Student: The target is the bromodomain of Bromodomain-containing protein 2: RVTNQLQYLHKVVMKALWKHQFAWPFRQPVDAVKLGLPDYHKIIKQPMDMGTIKRRLENNYYWAASECMQDFNTMFTNCYIYNKPTDDIVLMAQTLEKIFLQKVASM

The starting antibody Fv, numbered sequentially along each chain, is: VH: EVQLVQSGAEVKKPGASVKVSCKASGYTLTDYPIHWVRQAPGQGLEWIGGIAIILDKTFYRRKFQGRVTMTADTSTSTVYMELSSLRSEDTAVYYCARFAFPGQPRSYWGQGTLVTVSS VL: DVQVTQSPSSLSASVGDRVTITCRSSESISKLYGIPLLSWYLHKPGKAPQLLIYEASKRASGVPDRFSGSGSGTDFTLTISSLQPEDFATYYCQQGSLSASTFGQGTKVEIK

The two are predicted to dock like this:
Amino acid sequence: RVTNQLQYLHKVVMKALWKHQFAWPFRQPVDAVKLGLPDYHKIIKQPMDMGTIKRRLENNYYWAASECMQDFNTMFTNCYIYNKPTDDIVLMAQTLEKIFLQKVASM
Amino acid sequence: EVQLVQSGAEVKKPGASVKVSCKASGYTLTDYPIHWVRQAPGQGLEWIGGIAIILDKTFYRRKFQGRVTMTADTSTSTVYMELSSLRSEDTAVYYCARFAFPGQPRSYWGQGTLVTVSS
Amino acid sequence: DVQVTQSPSSLSASVGDRVTITCRSSESISKLYGIPLLSWYLHKPGKAPQLLIYEASKRASGVPDRFSGSGSGTDFTLTISSLQPEDFATYYCQQGSLSASTFGQGTKVEIK
């Protein structure tokens, strides 16, 4: 379904996050084999990434904005669960999440 | 164009504090962390710390913890580094910088600020 | 804290020479998704440091092809394939993450 909020999430929020310097680890699903993370799928039960979210927005998969926002939250939370709080990837996710929340507050 | 412009040279006595400013232009200050690096006469480059401005988080090299404070004022697009309890060995040129990182292939440095600590 | 040591501390060479500078860290250089967080800088007196190499092996924008970086783990190398007069400078390796960084002690390259 297409709504004004879903269009905002696609054209404003995702557009800003996608181009961010810290976005590249989040643009595609985590490849546990390539990255040498054999325990990743044992710990992370619902993988999520911006490529998947972007495709869902493009294909009108979401019924409501809250569904899309939950996918973003899952992506960030997965990063915080799997990694150490001091890892660079966590700081990158926290940065993207802050931007996400700031943009959503204007929605 | 991206520029980092620092405040002018300072002369201080031991025990005093110094606050160096770094004004950013050509980009939104909160988009990139800012780091501070110094070089004492005859010495190499030494990382002091950095600030992830959007997160309001600071990271200091252990040797400076307790003496350094980094802050940002987004309304003026300016970062500050304050170093207290100055000693003669703190005499150095102090730089602010944006470092390169995967996804950002460029670095930008301020012009440097000479801080002289003399008795 | 990670410590990095450059070798040599200084060298003299002629224009056209191949120059190799090494950077050795006390522990394996931090990686971000397999990308080594290791950079090389050129620094001349009175000027800000200039980035040459980032991610161990990628040339920064505008850096001539004669500069190359290689290495992994604890051992990294900057190579200048044919030294030019403007390459007189002090060179630094930098390892680091978003929350911490360390510079090597520097290598002074003097041109005869």
């Amino acid at each position: 379904r297409v709504t004004n909020q879903l269009q905002y999430l696609h054209k404003v929020v995702m557009k800003a996050l996608w181009k961010h310097q810290f976005a590249w680890p989040f643009r595609q699903p985590v490849d546990a084999v390539k990255l040498g993370l054999p325990d990743y799928h044992k710990i992370i039960k619902q993988p999520m990434d911006m490529g998947t979210i972007k495709r869902r927005l493009e294909n009108n998969y979401y019924w409501a904005a809250s569904e899309c926002m939950q996918d973003f939250n899952t992506m960030f939370t997965n990063c915080y669960i799997y990694n150490k709080p001091t890892d660079d990837i966590v700081l990158m996710a926290q940065t993207l999440e802050k931007i996400f929340l700031q943009k959503v507050a204007s929605m | 164009e991206v520029q980092l412009v620092q405040s002018g040279a300072e002369v201080k006595k031991p025990g005093a504090s110094v606050k160096v400013s770094c004004k950013a232009s050509g980009y939104t200050l909160t988009d990139y962390p800012i780091h501070w690096v110094r070089q004492a006469p005859g010495q190499g480059l030494e990382w002091i710390g950095g600030i992830a401005i959007i997160l309001d988080k600071t990271f200091y090299r252990r040797k400076f913890q307790g003496r350094v404070t980094m802050t940002a004022d987004t309304s003026t697009s300016t970062v500050y580094m304050e170093l207290s309890s100055l000693r003669s060995e703190d005499t150095a040129v102090y730089y602010c910088a944006r470092f390169a990182f995967p996804g950002q292939p460029r670095s930008y440095w301020g012009q440097g600020t000479l801080v002289t600590v003399s008795s | 804290d990670v410590q990095v040591t450059q070798s040599p501390s200084s060298l003299s060479a002629s224009v056209g020479d191949r120059v190799t500078i090494t950077c050795r860290s006390s522990e394996s250089i931090s990686k971000l998704y397999g990308i080594p967080l290791l950079s090389w800088y050129l620094h001349k007196p009175g000027k800000a440091p200039q980035l040459l190499i980032y991610e161990a092996s990628k040339r920064a924008s505008g850096v001539p092809d004669r500069f190359s970086g290689s290495g992994s783990g604890t051992d990294f190398t900057l190579t200048i394939s044919s030294l030019q007069p403007e390459d007189f400078a002090t060179y630094y390796c930098q390892q680091g993450s978003l929350s911490a960084s360390t510079f090597g002690q520097g290598t002074k390259v003097e041109i005869k």

All structures and binding effects discussed here are predicted, not measured.

If the starting design acquires heavy Pro102His/Gln104Asn, which way does binding move?

Tutor: Downward, by prediction. Heavy His102 still rests against target Trp24 but lacks proline's backbone hydrogen bond to it, while heavy Asn104 trades packing on target Gln21 for a hydrogen bond. Proline may help shape this CDR-H3 loop, though neither edit is isolated. The start remains the parent sequence, on which the next trial builds.

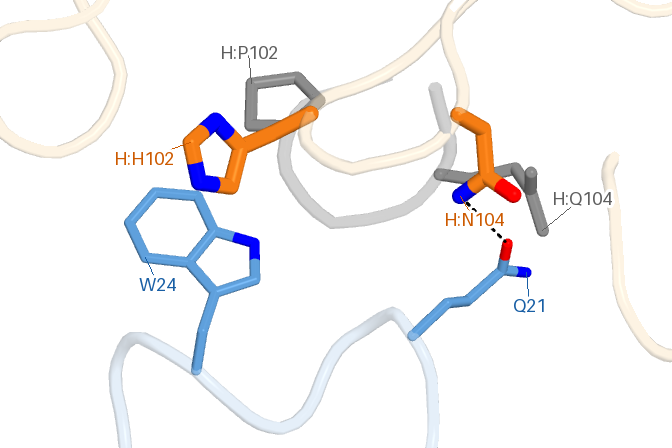
Heavy Pro102His/Gln104Asn is shown with old side chains in gray, new ones in orange, and target Gln21 and Trp24 in blue. The close-ups each come from a single predicted structure, whose polar contacts are dashed; the discussion ignores those that don't recur across predictions.

Student: With heavy Gly103Lys and light Tyr33Arg, is the complex more or less stable?

Tutor: More stable, as modelled. Heavy Lys103 packs against target Trp24, which glycine only grazes. Light Arg33 keeps tyrosine's contacts with target Trp24, Pro25 and Leu35, gives up Ile89, and hydrogen-bonds to the Pro25 backbone. Both long side chains can lay carbon against an aromatic ring while their charges stay exposed, so either may help. Both enter the parent sequence.

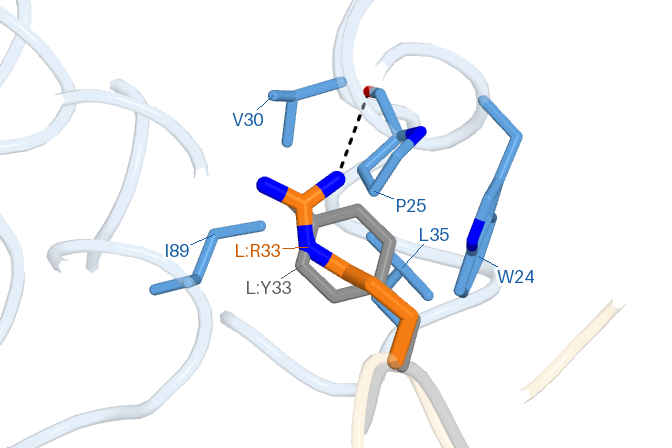
Light Tyr33Arg is shown with target Trp24, Pro25, Leu35 and Ile89.

Student: Is there any binding benefit from heavy Phe101Trp/Pro102Trp?

Tutor: None; it is a large predicted liability. Heavy Trp101 retains target Phe22 and Met92, heavy Trp102 retains target Trp24, and both reach target Asp88. However, CDR-H2 loses contact with target Ile99 and a hydrogen bond to Gln94. Adjacent bulky rings may disturb how the other loops sit.

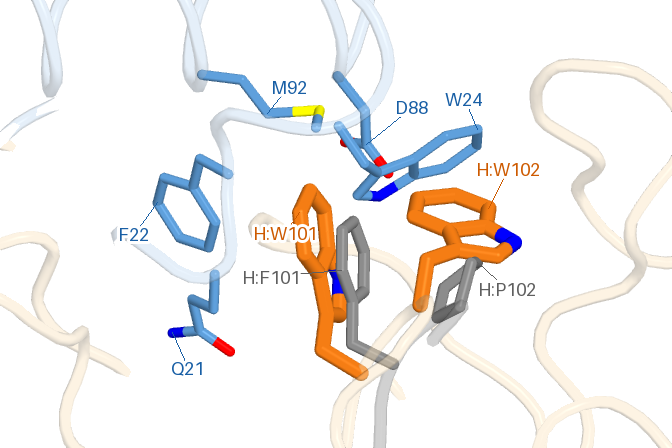
Heavy Phe101Trp/Pro102Trp appears with target Phe22, Trp24, Asp88 and Met92.

Student: What is the expected effect of heavy Ile54Leu/Lys103Gly with light Arg33Tyr?

Tutor: It is expected to diminish binding. Heavy Gly103 loses target Trp24, and light Tyr33 regains target Ile89 but drops the bond to Pro25. Heavy Leu54 exchanges contact with target Thr95 for a backbone hydrogen bond to Lys98. Undoing the two accepted edits plausibly explains the decline.

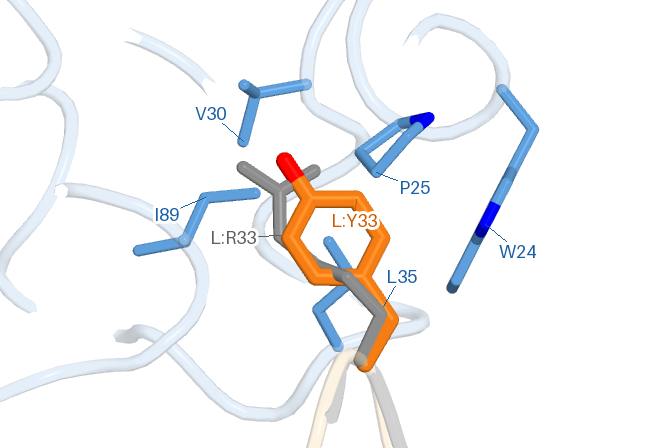
Light Arg33Tyr appears with target Trp24, Pro25, Leu35 and Ile89.

Student: Is heavy Phe59Val/Gln104Asp with light Leu32Arg an improvement over the parent sequence?

Tutor: No, it is predicted to be a long step backward, and the binder shifts on the target. Heavy Val59 loses target Leu91, and heavy Asp104 loses target Gln21. Light Arg32 leaves leucine's patch of target Trp24, Ile89 and Met92 for Tyr82 and Asn83. That nonpolar patch probably suits a charge poorly, but all three edits remove contacts.

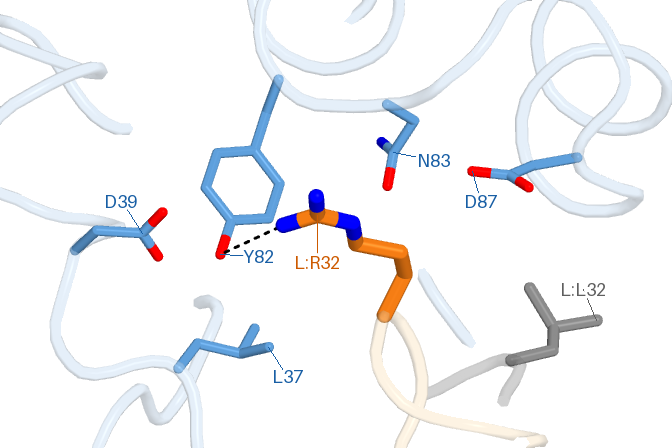
Light Leu32Arg is shown near target Tyr82 and Asn83, with the old binder laid onto the new pose.

Student: Where does binding go with heavy Leu55Tyr and light Ile35Tyr/Leu98Asn?

Tutor: Sharply downward, in the prediction. Light Asn98 hydrogen-bonds to target Asp88 but gives up leucine's packing on Phe22 and Leu91. Light Tyr35 stays on target Trp24. Heavy Tyr55 adds hydrogen bonds around target Gln94, while heavy Lys57 loses its own. New polar contacts apparently fail to repay lost nonpolar packing, though the blame cannot be divided.

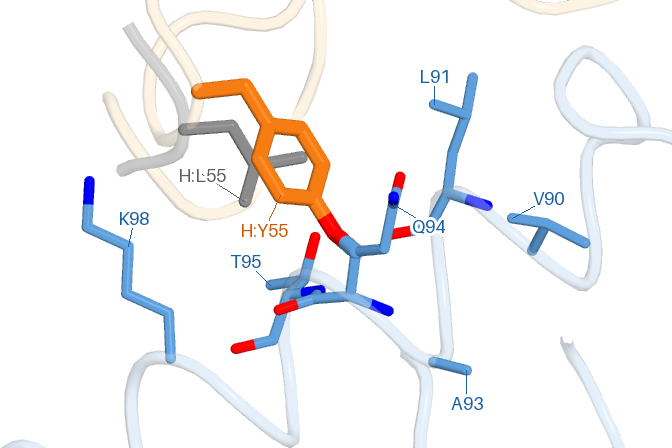
Heavy Leu55Tyr is drawn with target Leu91, Gln94 and Thr95.

Student: Does heavy Tyr32Asn/Lys103Leu make the complex more or less stable?

Tutor: About equally stable, as computed. Heavy residue 32 moves its packing from target Gln21 to Phe22, and heavy Leu103 lies against target Trp24 as lysine does. This suggests that the contact needs a carbon chain more than a charge. The parent sequence stays unchanged.

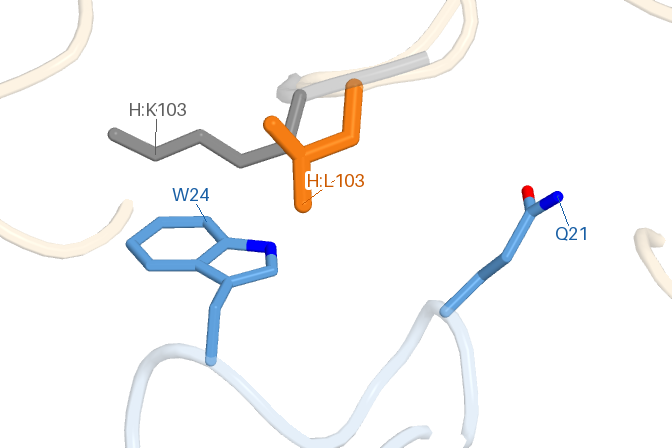
Heavy Lys103Leu is drawn with target Gln21 and Trp24.

Student: Any binding benefit from heavy Lys57His?

Tutor: No benefit and no harm are predicted. Lysine hydrogen-bonds to target Gln94, whereas histidine only brushes Gln94 and Leu91. The bond seems dispensable, perhaps because water can replace it or because contacts gained elsewhere compensate.

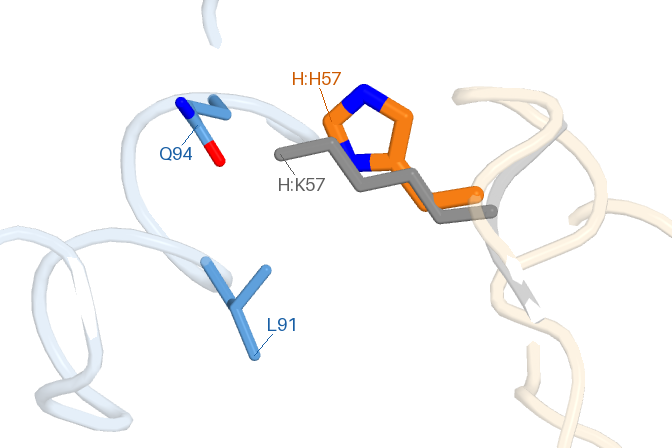
Heavy Lys57His is shown beside target Leu91 and Gln94.

Student: Briefly, what should I expect from heavy Asp31Tyr/Pro33Ser/Ile54Trp?

Tutor: Binding is expected to weaken. Heavy Tyr31 swaps a backbone hydrogen bond to target Gln21 for packing on His20 and Ile99, and heavy Trp54 extends along the target helix to Gln102. Meanwhile, heavy Ser33 loses proline's contact with target Phe22. The larger rings reach more residues, but the combination does not profit.

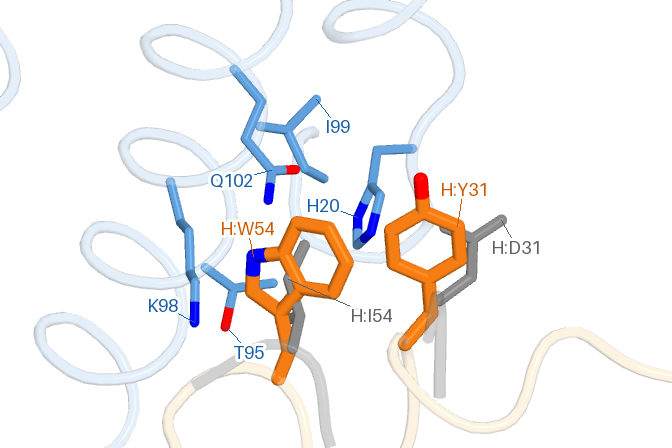
Heavy Asp31Tyr/Ile54Trp appears with target His20, Lys98, Ile99 and Gln102.

Student: Does heavy Leu55Lys/Lys57Leu improve on the parent sequence?

Tutor: No, it is a large predicted setback. Heavy Lys55 still touches target Gln94, but heavy Leu57 cannot keep the side-chain hydrogen bond. Other heavy residues lose packing on target Phe22, Leu91 and Ile99. Since histidine at heavy 57 drops that bond harmlessly, I suspect the charge at heavy 55 or the wider loosening.

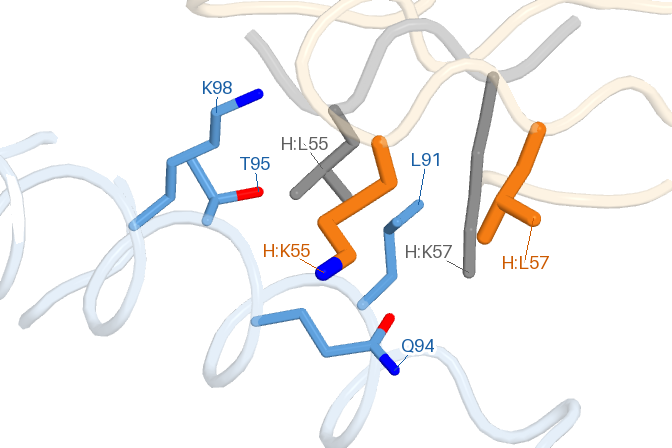
Heavy Leu55Lys/Lys57Leu appears with target Leu91, Gln94, Thr95 and Lys98.

Student: If the parent sequence acquires heavy Ala52Leu, which way does binding move?

Tutor: Slightly upward, by prediction. Alanine makes no lasting contact, while leucine reaches target Leu91, and nearby heavy Leu55 gains target Thr95 and Lys98. The longer nonpolar side chain probably fills a gap beside the helix. This edit stands alone, so it earns the credit, and it is carried forward.

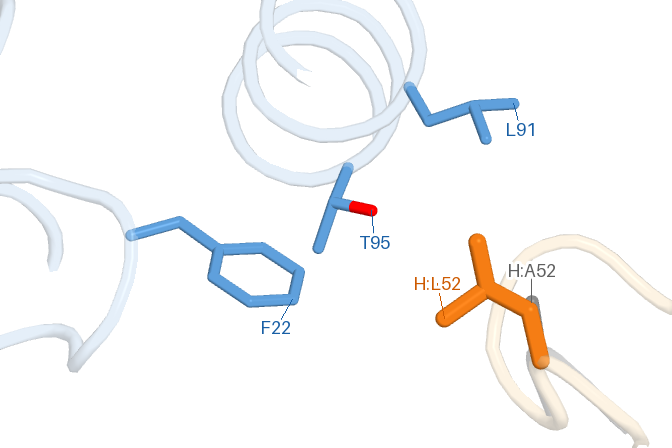
Heavy Ala52Leu is shown with target Phe22, Leu91 and Thr95.

Student: Is the complex more or less stable with heavy Tyr32Leu and light Leu32Phe?

Tutor: Its modelled stability is about the same. Heavy Leu32 touches target Phe22 in place of Gln21. Light Phe32 keeps target Trp24, Ile89 and Met92 and adds Pro25 and Asp88. That patch seems to accept a larger nonpolar group, but neither edit is kept.

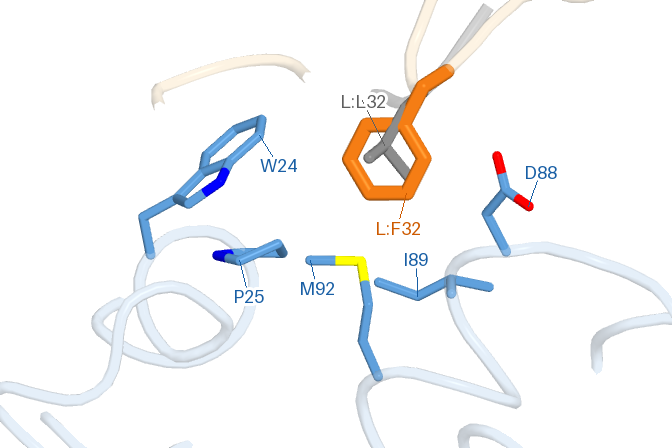
Light Leu32Phe is drawn with target Trp24, Pro25, Asp88, Ile89 and Met92.

Student: Does light Leu32Asn bring any benefit?

Tutor: None; it is a predicted liability. Asparagine holds on to target Trp24 but loses Ile89 and Met92. It is close to leucine in size yet polar, so this single edit argues that the position needs hydrophobic character.

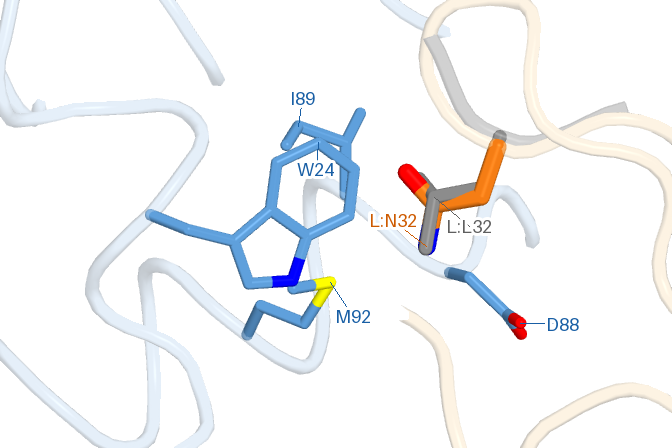
Light Leu32Asn is drawn with target Trp24, Ile89 and Met92.

Student: What effect is expected from heavy Ile54Leu/Phe99Leu with light Ala60Gly?

Tutor: They are expected to enhance binding slightly. Heavy Leu54 packs against target Lys98 instead of Thr95, keeping Ile99 and the backbone hydrogen bond to Lys98. Heavy 99 and light 60 have no sustained target contact before or after, so the contacts do not clearly explain the gain. All three join the parent sequence.

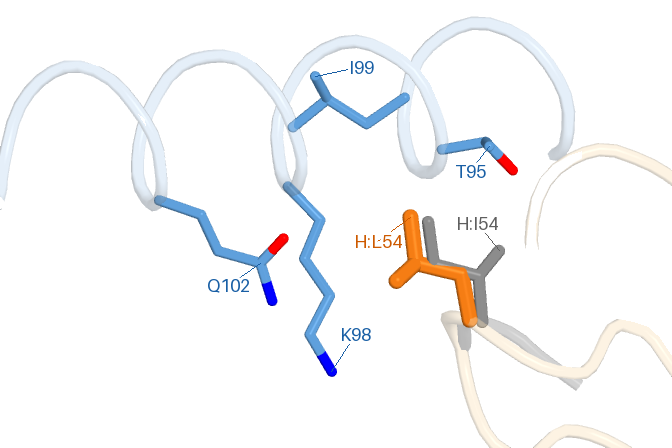
Heavy Ile54Leu is shown with target Thr95, Lys98 and Ile99.

Student: Is the reversal alone, heavy Leu54Ile, an improvement?

Tutor: No, it is predicted to be on par. Isoleucine shifts packing from target Lys98 back to Thr95 and retains Ile99. The isomers look interchangeable, so the preceding gain may come indirectly from heavy Phe99Leu or light Ala60Gly. Heavy Leu54 stays.

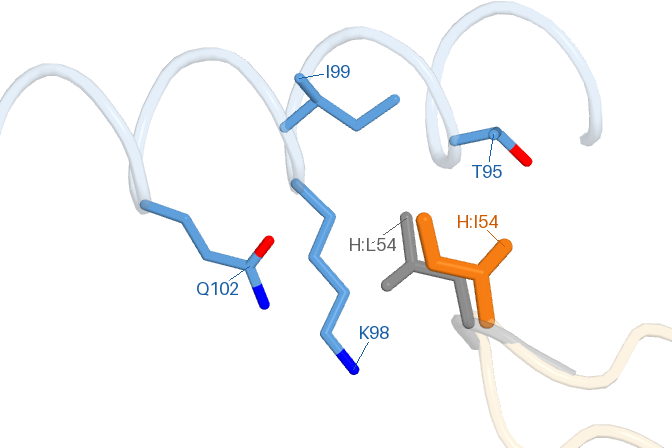
Heavy Leu54Ile is shown with target Thr95, Lys98 and Ile99.

Student: Which direction does binding take with heavy Pro33Gln/Pro102Trp?

Tutor: Predicted binding stays flat, and neither edit is adopted. Heavy Gln33 loses only proline's glancing contact with target Gln21 and Phe22. Heavy Trp102 keeps target Trp24 and adds Asp88. Its tolerance here suggests that the earlier double tryptophan suffers from heavy Trp101 or from the pairing, and that proline is not essential at heavy 102.

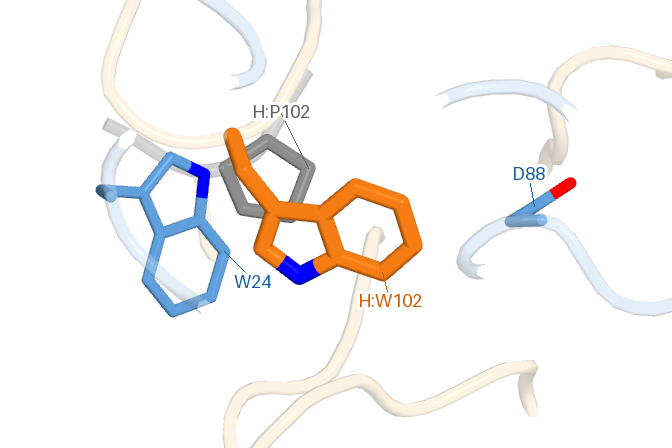
Heavy Pro102Trp appears beside target Trp24 and Asp88.

Student: If heavy Leu54Ile and light Leu32Ile/Arg33Tyr go in, is the complex more or less stable?

Tutor: Less stable, as computed. Light Ile32 loses target Ile89, perhaps because it branches closer to the backbone. Light Tyr33 touches the same target residues as arginine, and heavy Ile54 adds target Thr95. Since the heavy edit is neutral alone, the light edits are the likelier cause, though this trial cannot separate them.

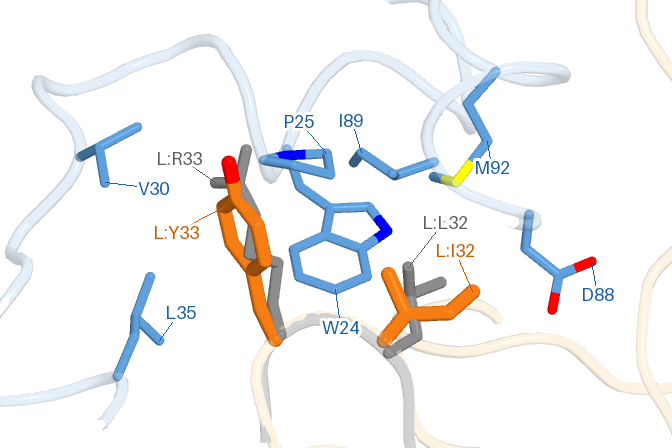
Light Leu32Ile/Arg33Tyr appears with target Trp24, Pro25, Leu35, Ile89 and Met92.

Student: Any benefit from heavy Tyr32Asn by itself?

Tutor: Neither benefit nor harm, by prediction. Asparagine replaces tyrosine's packing on target Gln21 with a hydrogen bond and touches Phe22, while CDR-H2 sheds some helix contacts. This position appears permissive, and the parent sequence keeps tyrosine.

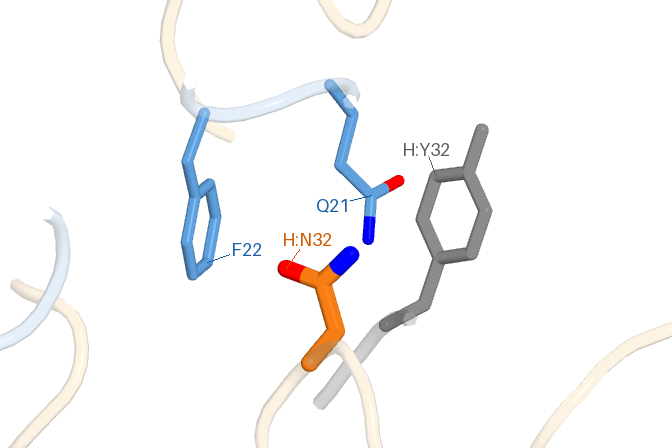
Heavy Tyr32Asn is drawn with target Gln21 and Phe22.

Student: What is the expected effect of heavy Leu54Ile with light Gly34Asn?

Tutor: Essentially no effect is expected. Where glycine only skims target Leu35, light Asn34 packs against it and hydrogen-bonds to the target Lys34 backbone. Heavy Ile54 again adds target Thr95. The new bond may merely repay the cost of removing water from the amide. Neither edit is retained.

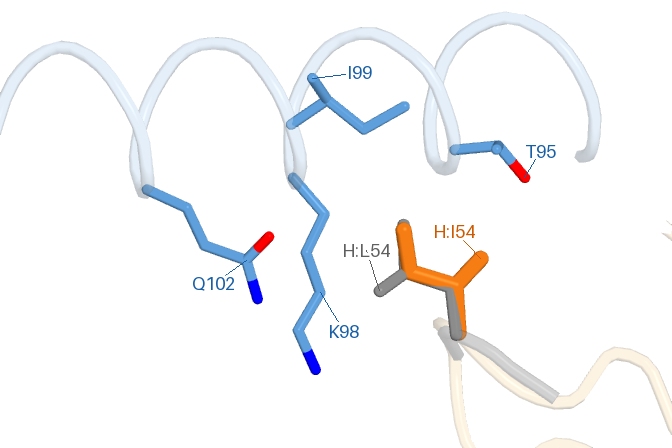
Heavy Leu54Ile is drawn with target Thr95, Lys98, Ile99 and Gln102.

Student: Which design comes out best overall?

Tutor: The one carrying heavy Ala52Leu/Ile54Leu/Phe99Leu/Gly103Lys and light Tyr33Arg/Ala60Gly. It is predicted to bind far better than the start, with a confidently modelled interface. Its sequence is: VH: EVQLVQSGAEVKKPGASVKVSCKASGYTLTDYPIHWVRQAPGQGLEWIGGILILLDKTFYRRKFQGRVTMTADTSTSTVYMELSSLRSEDTAVYYCARLAFPKQPRSYWGQGTLVTVSS VL: DVQVTQSPSSLSASVGDRVTITCRSSESISKLRGIPLLSWYLHKPGKAPQLLIYEASKRGSGVPDRFSGSGSGTDFTLTISSLQPEDFATYYCQQGSLSASTFGQGTKVEIK

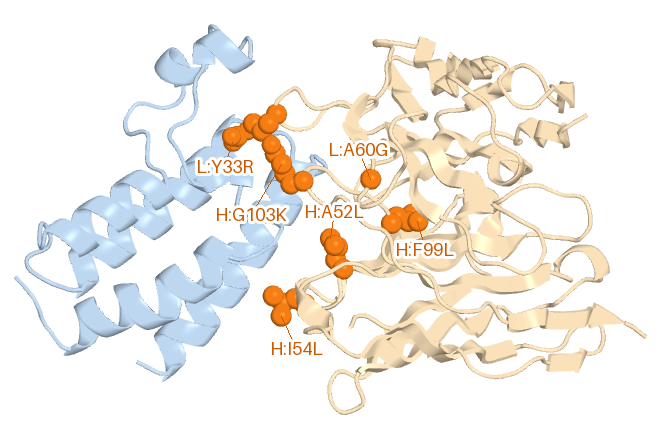
The whole final complex is shown with the target in pale blue, the binder in pale orange, and side chains that differ from the start as orange spheres.

Student: What does this target want from a binder?

Tutor: The predictions favor surrounding target Trp24 with carbon-rich side chains, from heavy 102 and 103 and light 32, 33 and 35. Light 32 should be hydrophobic and reach target Ile89 and Met92, as leucine and phenylalanine do. Arginine at light 33 is favored together with a long side chain at heavy 103, although their separate shares are unknown.

Around target Phe22 and the helix bearing Leu91 and Ile99, they favor nonpolar packing from heavy Leu52, Leu55, Phe59 and Phe101, light Leu98, and either leucine or isoleucine at heavy 54. Heavy 32 and 57 allow some variety.

The clearest thing to avoid is a polar residue at light 32. Combined edits also warn, less specifically, against paired tryptophans at heavy 101 and 102, lysine or tyrosine at heavy 55, a smaller residue at heavy 59, and asparagine at light 98. Throughout, the predictions favor preserving well-fitted nonpolar contacts over trading them for hydrogen bonds.